Antibody variants against a ribosome-associated protein

The target is a ribosome-associated protein from the Terrabacteria group: MQEIRIHTEYIKLTQFLKWANIAATGSEANQMIRSGMVKVNGQVELRRGRKLYPGDCVEVKGAGLYCVIGGGSAEGASEGIDPEQLQKLPES

The starting antibody Fv, with each chain numbered sequentially, is: VH: QVQLQQSGPRLVRPSQTLSLTCAISGDSVSATLSYWSWIRQSPSRGLEWLGRTFYTTEWHNDYAVSVKSRITVNPDTSRNQFTLQLNSVTPEDTALYYCARGFITDESDHHEDFEYWGQGTLVTVSS VL: QSALTQPASVSGSPGQSITISCTGTSSDVRNEDEVNWYQQHPDKAPKVLLYEASKRASGVSSRFSGSKSGNTASLTISGLQAEDQADYHCSSYTLNGQLVFGGGTKLTVL

Predicted structure:
């Protein structure tokens, strides 16, 4: 299981797959989702715009389990955090 | 225009298997972005989602935890229908059973909005 | 026990507004963007009114509106009419993605 930190209220599933480096492009992420390779909290999710909040877990066939965690304290996230500033979690 | 037509017996004995069929017109059971679901309704429990089948590059099922040990939902592409089998029924399974189509769009964040429903089948489980 | 709590009944007079609540448990149900509302007249299948807590389904009157706050979604019917007398059901999802319905609310138009 890998933990993926976000600093916004949520992240959409397509963007999450790119953010976690599971998909290289939006097109690749979309194809993974629509082919049934992605489960959210144990159920196959076909919506590319599914919102993921801290506590949600994403399972990707052939890649493993990725859980969303909140990293943004109210003090540290006053305007939203540039995702390019966040380090991807290393694969275990 | 999607239409759902249900068929199946209205009386089932305890411990037996309840079997219902939902025939689809206006869409394919293998259409992408469609969930083919069974929902039942009783005075004591209200509406209860039981499970669904759907297709991507392969067939998938999701079942309600309360019935997952007893339920099977199967597609039949040759007849363009899907079925409910609920094993080991008791009088508590007496209900009005509906099949329904849930649909997902690319722009929607909701999971299922059941716009199309079958006519309903009242199934009584008794000796 | 339902994971979504609705009042068993509500009533109102023609022309008034009424509100029906749908409250999830704090640990089991996410009541934000996944709440749907259904209207059901006697001997009919449910008809979707609202999805994603507040978006109206095609052909649904603007007298029906929805809102959410915390674990509670609300359906408001303004300008109450006799044909609004029906059962109203909410639905949402558990954390495991299980679809659940509230117990239903019978609306009586006096």
């Amino acid at each position: 299981m890998q933990e993926i930190r976000i600093h916004t209220e949520y992240i959409k599933l397509t963007q999450f797959l790119k953010w976690a480096n599971i998909a290289a492009t939006g097109s690749e992420a979309n194809q993974m989702i629509r082919s049934g390779m992605v489960k959210v909290n144990g159920q196959v999710e076909l919506r590319r715009g599914r919102k993921l909040y801290p506590g949600d877990c994403v399972e990707v066939k052939g890649a493993g389990l990725y859980c969303v965690i909140g990293g943004g304290s109210a003090e540290g996230a006053s305007e939203g955090i540039d995702p390019e500033q966040l380090q991807k979690l290393p694969e275990s | 225009q999607v239409q759902l037509q249900q068929s199946g017996p209205r009386l089932v004995r305890p411990s037996q298997t309840l079997s219902l069929t939902c025939a689809i017109s206006g869409d394919s059971v293998s259409a992408t972005l469609s969930y083919w679901s069974w929902i039942r309704q009783s005075p004591s429990r209200g509406l209860e989602w039981l499970g669904r089948t759907f297709y991507t590059t392969e067939w998938h099922n999701d079942y309600a935890v309360s019935v997952k040990s007893r339920i099977t939902v199967n597609p039949d592409t040759s007849r363009n229908q899907f079925t409910l089998q609920l094993n080991s029924v008791t009088p508590e399974d007496t209900a009005l059973y509906y099949c329904a189509r849930g649909f997902i769009t690319d722009e929607s964040d909701h999971h299922e909005d059941f716009e199309y429903w079958g006519q309903g089948t009242l199934v009584t489980v008794s000796s | 026990q339902s994971a979504l709590t609705q009042p068993a009944s509500v009533s109102g007079s023609p022309g008034q507004s009424i509100t029906i609540s749908c409250t999830g448990t704090s640990s089991d149900v996410r009541n934000e963007d996944e709440v749907n509302w259904y209207q059901q007249h006697p001997d009919k299948a449910p008809k979707v009114l609202l999805y994603e807590a507040s978006k109206r389904a095609s052909g649904v009157s603007s007298r029906f509106s929805g809102s959410k706050s915390g674990n509670t979604a609300s359906l408001t019917i303004s300008g109450l009419q006799a044909e609004d007398q029906a059962d109203y059901h909410c639905s949402s999802y558990t954390l495991n993605g299980q679809l659940v319905f509230g117990g239903g609310t019978k609306l009586t138009v006096l």

All structures and effects described here are predictions from a model, and none has been tested in an experiment.

Round 1. The light-chain replacement L95R gives higher predicted affinity than the starting design and becomes the running best. In CDR-L3, the leucine contributes a hydrogen bond from its backbone to target N41. Arginine keeps that bond, while its long, positive side chain adds a hydrogen bond to the backbone of target P54 and a salt bridge with target D56. Light-chain R30 gives up its own bridge to that aspartate, but the new contacts apparently outweigh the loss.

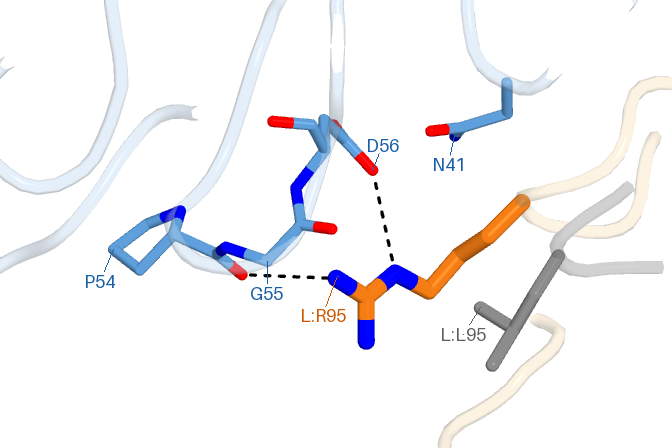
Light-chain L95R, with the old side chain in gray, the new one in orange, and target N41, P54, G55 and D56 in blue. In every panel, a dashed line is a polar contact in that particular model; a bond that most other predictions lack is treated as absent in the text.

Round 2. With heavy-chain E58D and I104V together, the design ranks worse than the running best. Each replacement shortens a side chain by one carbon. In CDR-H2, E58 grazes target K61, whereas D58 has no lasting contact. In CDR-H3, I104 rests against target L46, whereas V104 only brushes target R34 and L46. Lost reach is a plausible cause, although the effect cannot be assigned to either replacement alone.

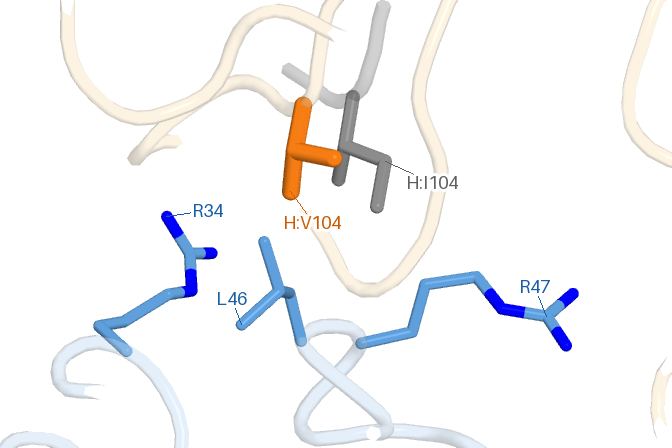
Heavy-chain I104V beside target R34, L46 and R47.

Round 3. Heavy-chain F54W is predicted to be strongly deleterious. This CDR-H2 phenylalanine lies against target V44 and L46, a hydrophobic patch well suited to a nonpolar ring. With tryptophan, the antibody can no longer be placed on the target with confidence. The larger ring may not fit, but there is no reliable structure in which to check that idea.

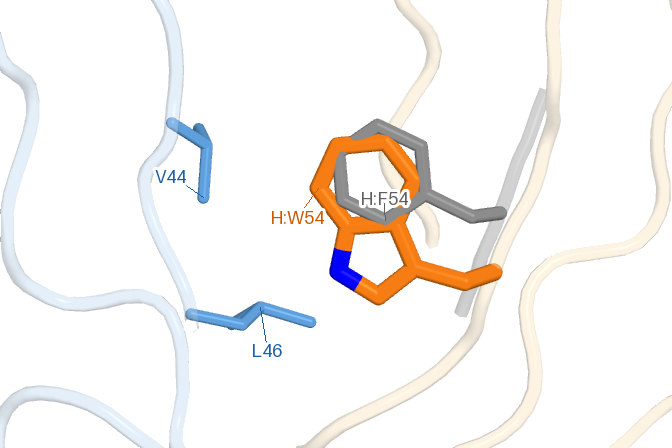
Heavy-chain F54W with target V44 and L46.

Round 4. Light-chain R95H makes a poorer predicted binder, so arginine stays. The hydrogen bonds to target N41 and P54 and the salt bridge with target D56 give way to a bond from the histidine backbone to target R50. Histidine is shorter than arginine and mostly uncharged at neutral pH. Taken with the original leucine, this suggests that the position benefits from a positive charge that can reach the aspartate.

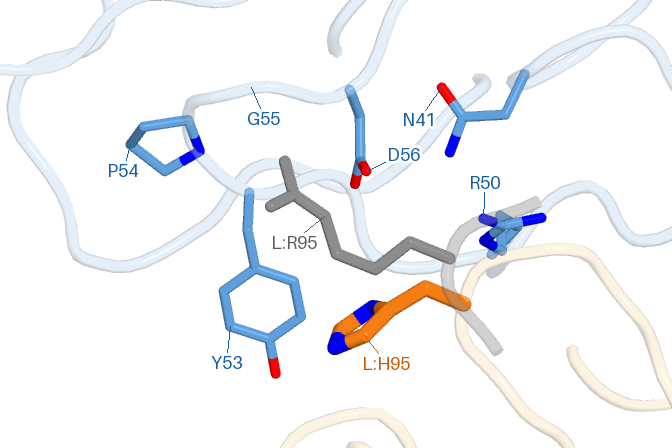
Light-chain R95H among target N41, R50, Y53, P54, G55 and D56.

Round 5. The light-chain R30V variant is predicted to bind more weakly than the running best. In CDR-L1, R30 lies against target Y53, which the short, branched valine scarcely reaches. Heavy-chain H111 also loses its packing against target R47. Arginine can lay its long chain and flat tip along an aromatic ring, which may explain why it remains useful here without its original salt bridge.

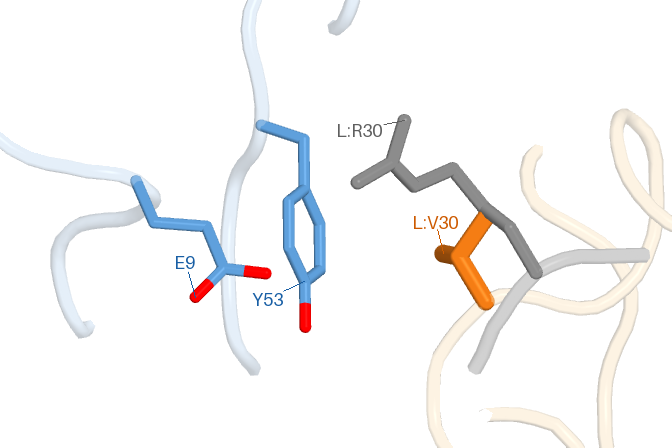
Light-chain R30V with target E9 and Y53.

Round 6. Predicted affinity is much lower with heavy-chain Y35A. The CDR-H1 tyrosine covers part of target L46, while alanine makes no sustained contact. CDR-H3 adjusts too: heavy-chain D109 gains a hydrogen bond to the backbone of target G49, and heavy-chain T105 loses its backbone bond to target R34. The likeliest cost is the hydrophobic packing that a methyl group cannot supply.

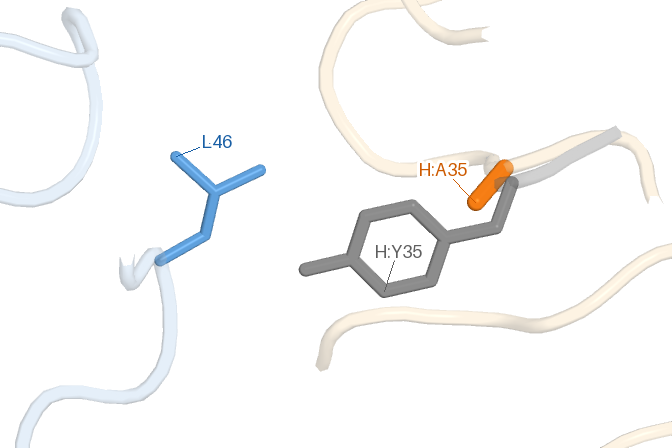
Heavy-chain Y35A next to target L46.

Round 7. Heavy-chain T56H ranks far worse than the running best. This CDR-H2 threonine hydrogen-bonds to the backbone of target S35 and nestles against target S35, G36 and L46. The histidine variant yields no dependable model of the complex. Threonine offers a hydroxyl and a methyl group in little space, and a ring probably cannot sit so close to the target backbone.

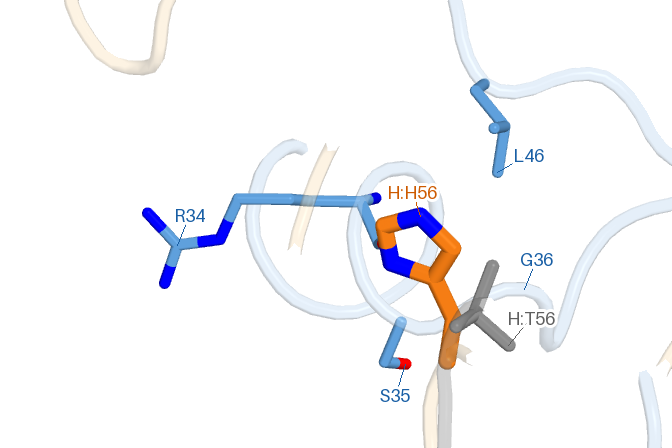
Heavy-chain T56H with target R34, S35, G36 and L46.

Round 8. Light-chain N96Q is predicted to be neutral and is not carried forward. In CDR-L3, asparagine makes only glancing contact with target N41 and Q43. The longer glutamine also skims target V40 and R50 without engaging anything firmly. Trading one loosely held amide for another seems to matter little.

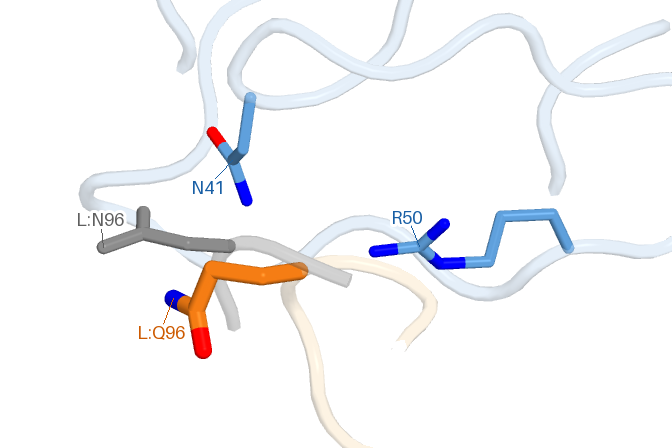
Light-chain N96Q near target N41 and R50.

Round 9. Combining heavy-chain T56H and I104D produces a far poorer predicted binder. The pair removes the threonine that bonds to target S35 and puts a charge in place of the isoleucine beside target L46. No trustworthy binding arrangement emerges. Because T56H alone already carries a large penalty, this round says little about aspartate at heavy-chain position 104.

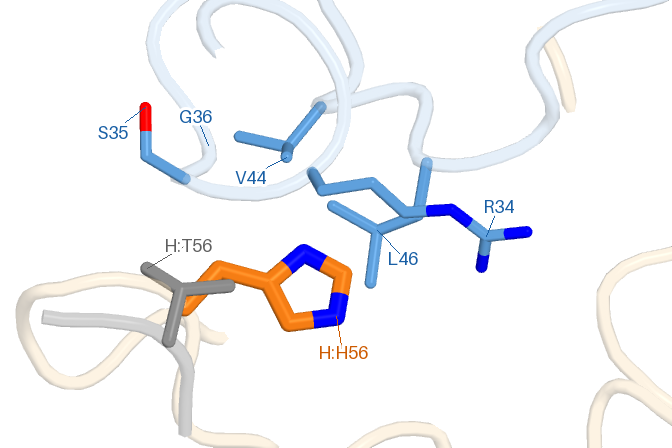
Heavy-chain T56H, with the variant laid onto the earlier design's pose, beside target R34, S35, G36, V44 and L46.

Round 10. With heavy-chain T56Y, the antibody is predicted to bind far more weakly. Threonine's close fit against target S35, G36 and L46 again gives way to an uncertain placement. Tyrosine retains a hydroxyl, but carries it at the far end of a large ring. The histidine and tyrosine results both point to a size limit at this position.

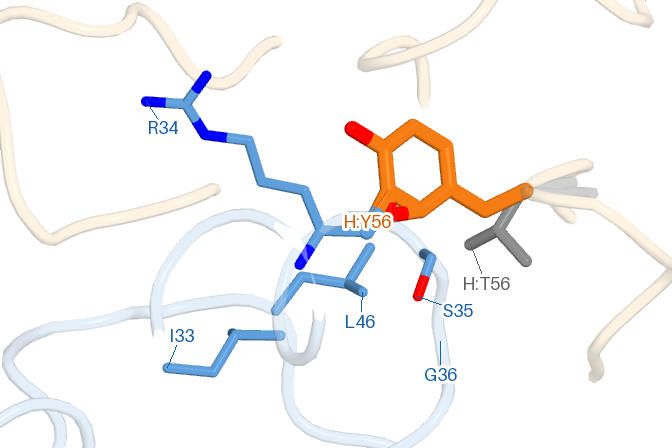
Heavy-chain T56Y among target I33, R34, S35, G36 and L46.

Round 11. Heavy-chain H110D gives much higher predicted affinity and joins light-chain L95R in the running best. Its own contacts do not explain this: the CDR-H3 histidine only grazes target R47, and the aspartate has no stable partner on the target. The changes appear in its neighbors. The backbones of heavy-chain D106 and E107 gain hydrogen bonds to target R34 and R48, respectively, and heavy-chain D109 gains a salt bridge with target R34. Meanwhile, heavy-chain T105 loses its backbone bond to target R34, and heavy-chain D109 stops packing against target G49. The aspartate may favor a better-fitting loop shape while adding negative charge near an arginine-rich surface.

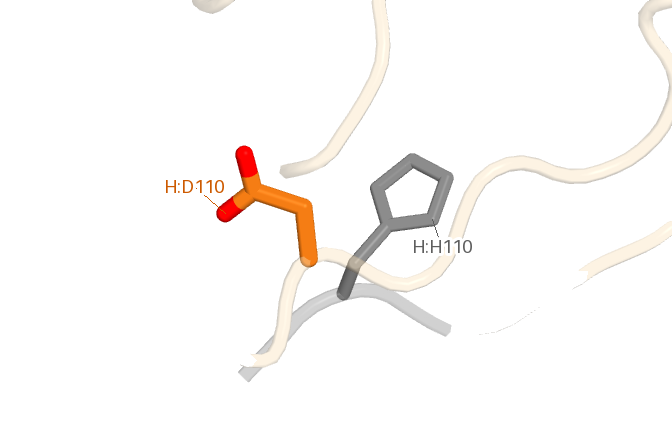
Heavy-chain H110D, with no target residue near enough to be drawn.

Round 12. Predicted affinity is essentially unchanged by light-chain Q98T, and the running best keeps its glutamine. That CDR-L3 residue lightly touches target Q43, while the shorter threonine has no persistent contact. So marginal an interaction appears to be dispensable.

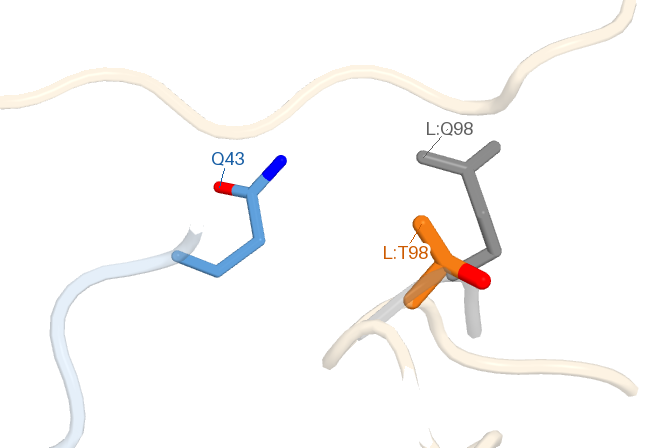
Light-chain Q98T beside target Q43.

Round 13. Light-chain N96H and G97N together make a better predicted binder, and both are carried forward. Position 96 stays peripheral, with histidine brushing target Q43 where asparagine brushes both N41 and Q43. At position 97, glycine hardly meets target Q43, but asparagine packs against it and hydrogen-bonds to target R50 and the backbone of target V40. An amide can both donate and accept hydrogen bonds, which suits these partners. Elsewhere, light-chain E34 loses its packing against target R47. The contacts suggest G97N as the main contributor, but neither replacement is tested alone.

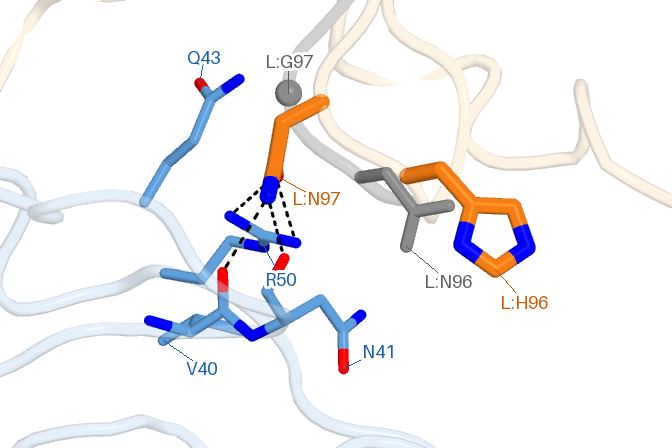
Light-chain G97N and N96H with target V40, N41, Q43 and R50.

Round 14. The heavy-chain E107D variant ranks far worse than the running best. In CDR-H3, E107 bonds through its backbone to target R48, which D107 only skims. Heavy-chain D106 loses its backbone bond to target R34, and the salt bridges from heavy-chain D109 to target R34 and from heavy-chain E58 to target K61 disappear. New backbone bonds from heavy-chain T105 to target R34 and heavy-chain S108 to target R48 do not compensate, nor does a bridge from heavy-chain D109 to target K12. Since the charge is unchanged, the shorter side chain probably acts by rearranging the loop.

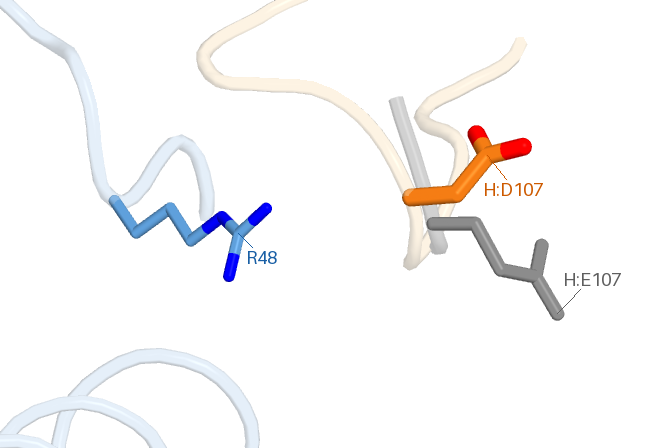
Heavy-chain E107D next to target R48.

Round 15. Heavy-chain H111D is predicted to be highly deleterious. This CDR-H3 histidine lies against target R47, whereas aspartate makes only faint contact. Light-chain Y93 picks up packing against that arginine, but heavy-chain D106 and E107 lose their backbone bonds to target R34 and R48, respectively, and heavy-chain E58 loses its bridge to target K61. The same exchange is favored one position earlier, so negative charge alone is not enough. Here the ring seems to support both the target arginine and the loop's shape.

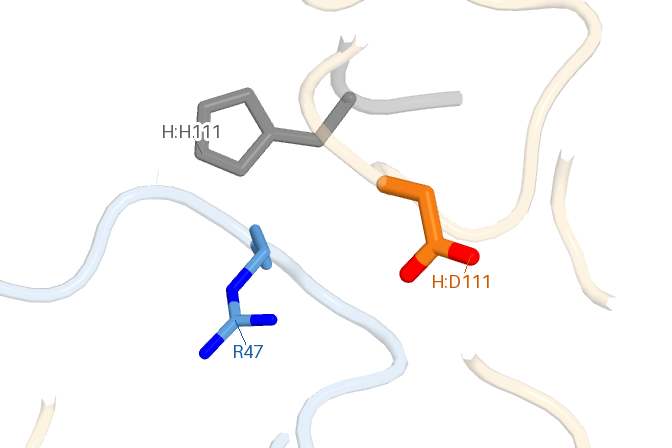
Heavy-chain H111D beside target R47.

The overall best is the design from round 13, carrying heavy-chain H110D and light-chain L95R, N96H and G97N. It ranks far better than the start, and its interface is predicted with confidence.

Its sequence is: VH: QVQLQQSGPRLVRPSQTLSLTCAISGDSVSATLSYWSWIRQSPSRGLEWLGRTFYTTEWHNDYAVSVKSRITVNPDTSRNQFTLQLNSVTPEDTALYYCARGFITDESDDHEDFEYWGQGTLVTVSS VL: QSALTQPASVSGSPGQSITISCTGTSSDVRNEDEVNWYQQHPDKAPKVLLYEASKRASGVSSRFSGSKSGNTASLTISGLQAEDQADYHCSSYTRHNQLVFGGGTKLTVL

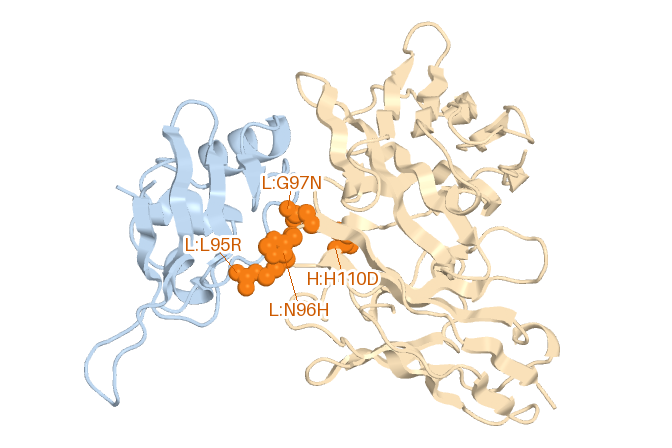
The whole final complex, with the target in pale blue, the antibody in pale orange, and side chains that differ from the start as orange spheres.

Against target R34, R47 and R48, the predictions favor an acidic CDR-H3 with its charges in particular places. Heavy-chain D109 forms salt bridges with these arginines, helped by heavy-chain D106 at target R34 and light-chain E52 at target R47. The loop does best with glutamate at heavy-chain 107, aspartate at 110 and histidine at 111, probably in part because they set its shape.

Around target V44 and L46, the favored side chains are hydrophobic and closely fitted: aromatic rings at heavy-chain Y35 and F54, with heavy-chain I104 alongside. Heavy-chain position 56 is best served by the compact threonine, which bonds to the target backbone.

On the light chain, the predictions favor arginine at 95 to reach target D56, arginine at 30 to lie against target Y53, and asparagine at 97, tested only with H96, to bond with target V40 and R50. Light-chain positions 96 and 98 tolerate the modest polar changes tried. The changes to avoid are a larger ring at heavy-chain 54, bulky rings at heavy-chain 56, aspartate at heavy-chain 107 or 111, and shorter side chains at heavy-chain 35 or light-chain 30 and 95.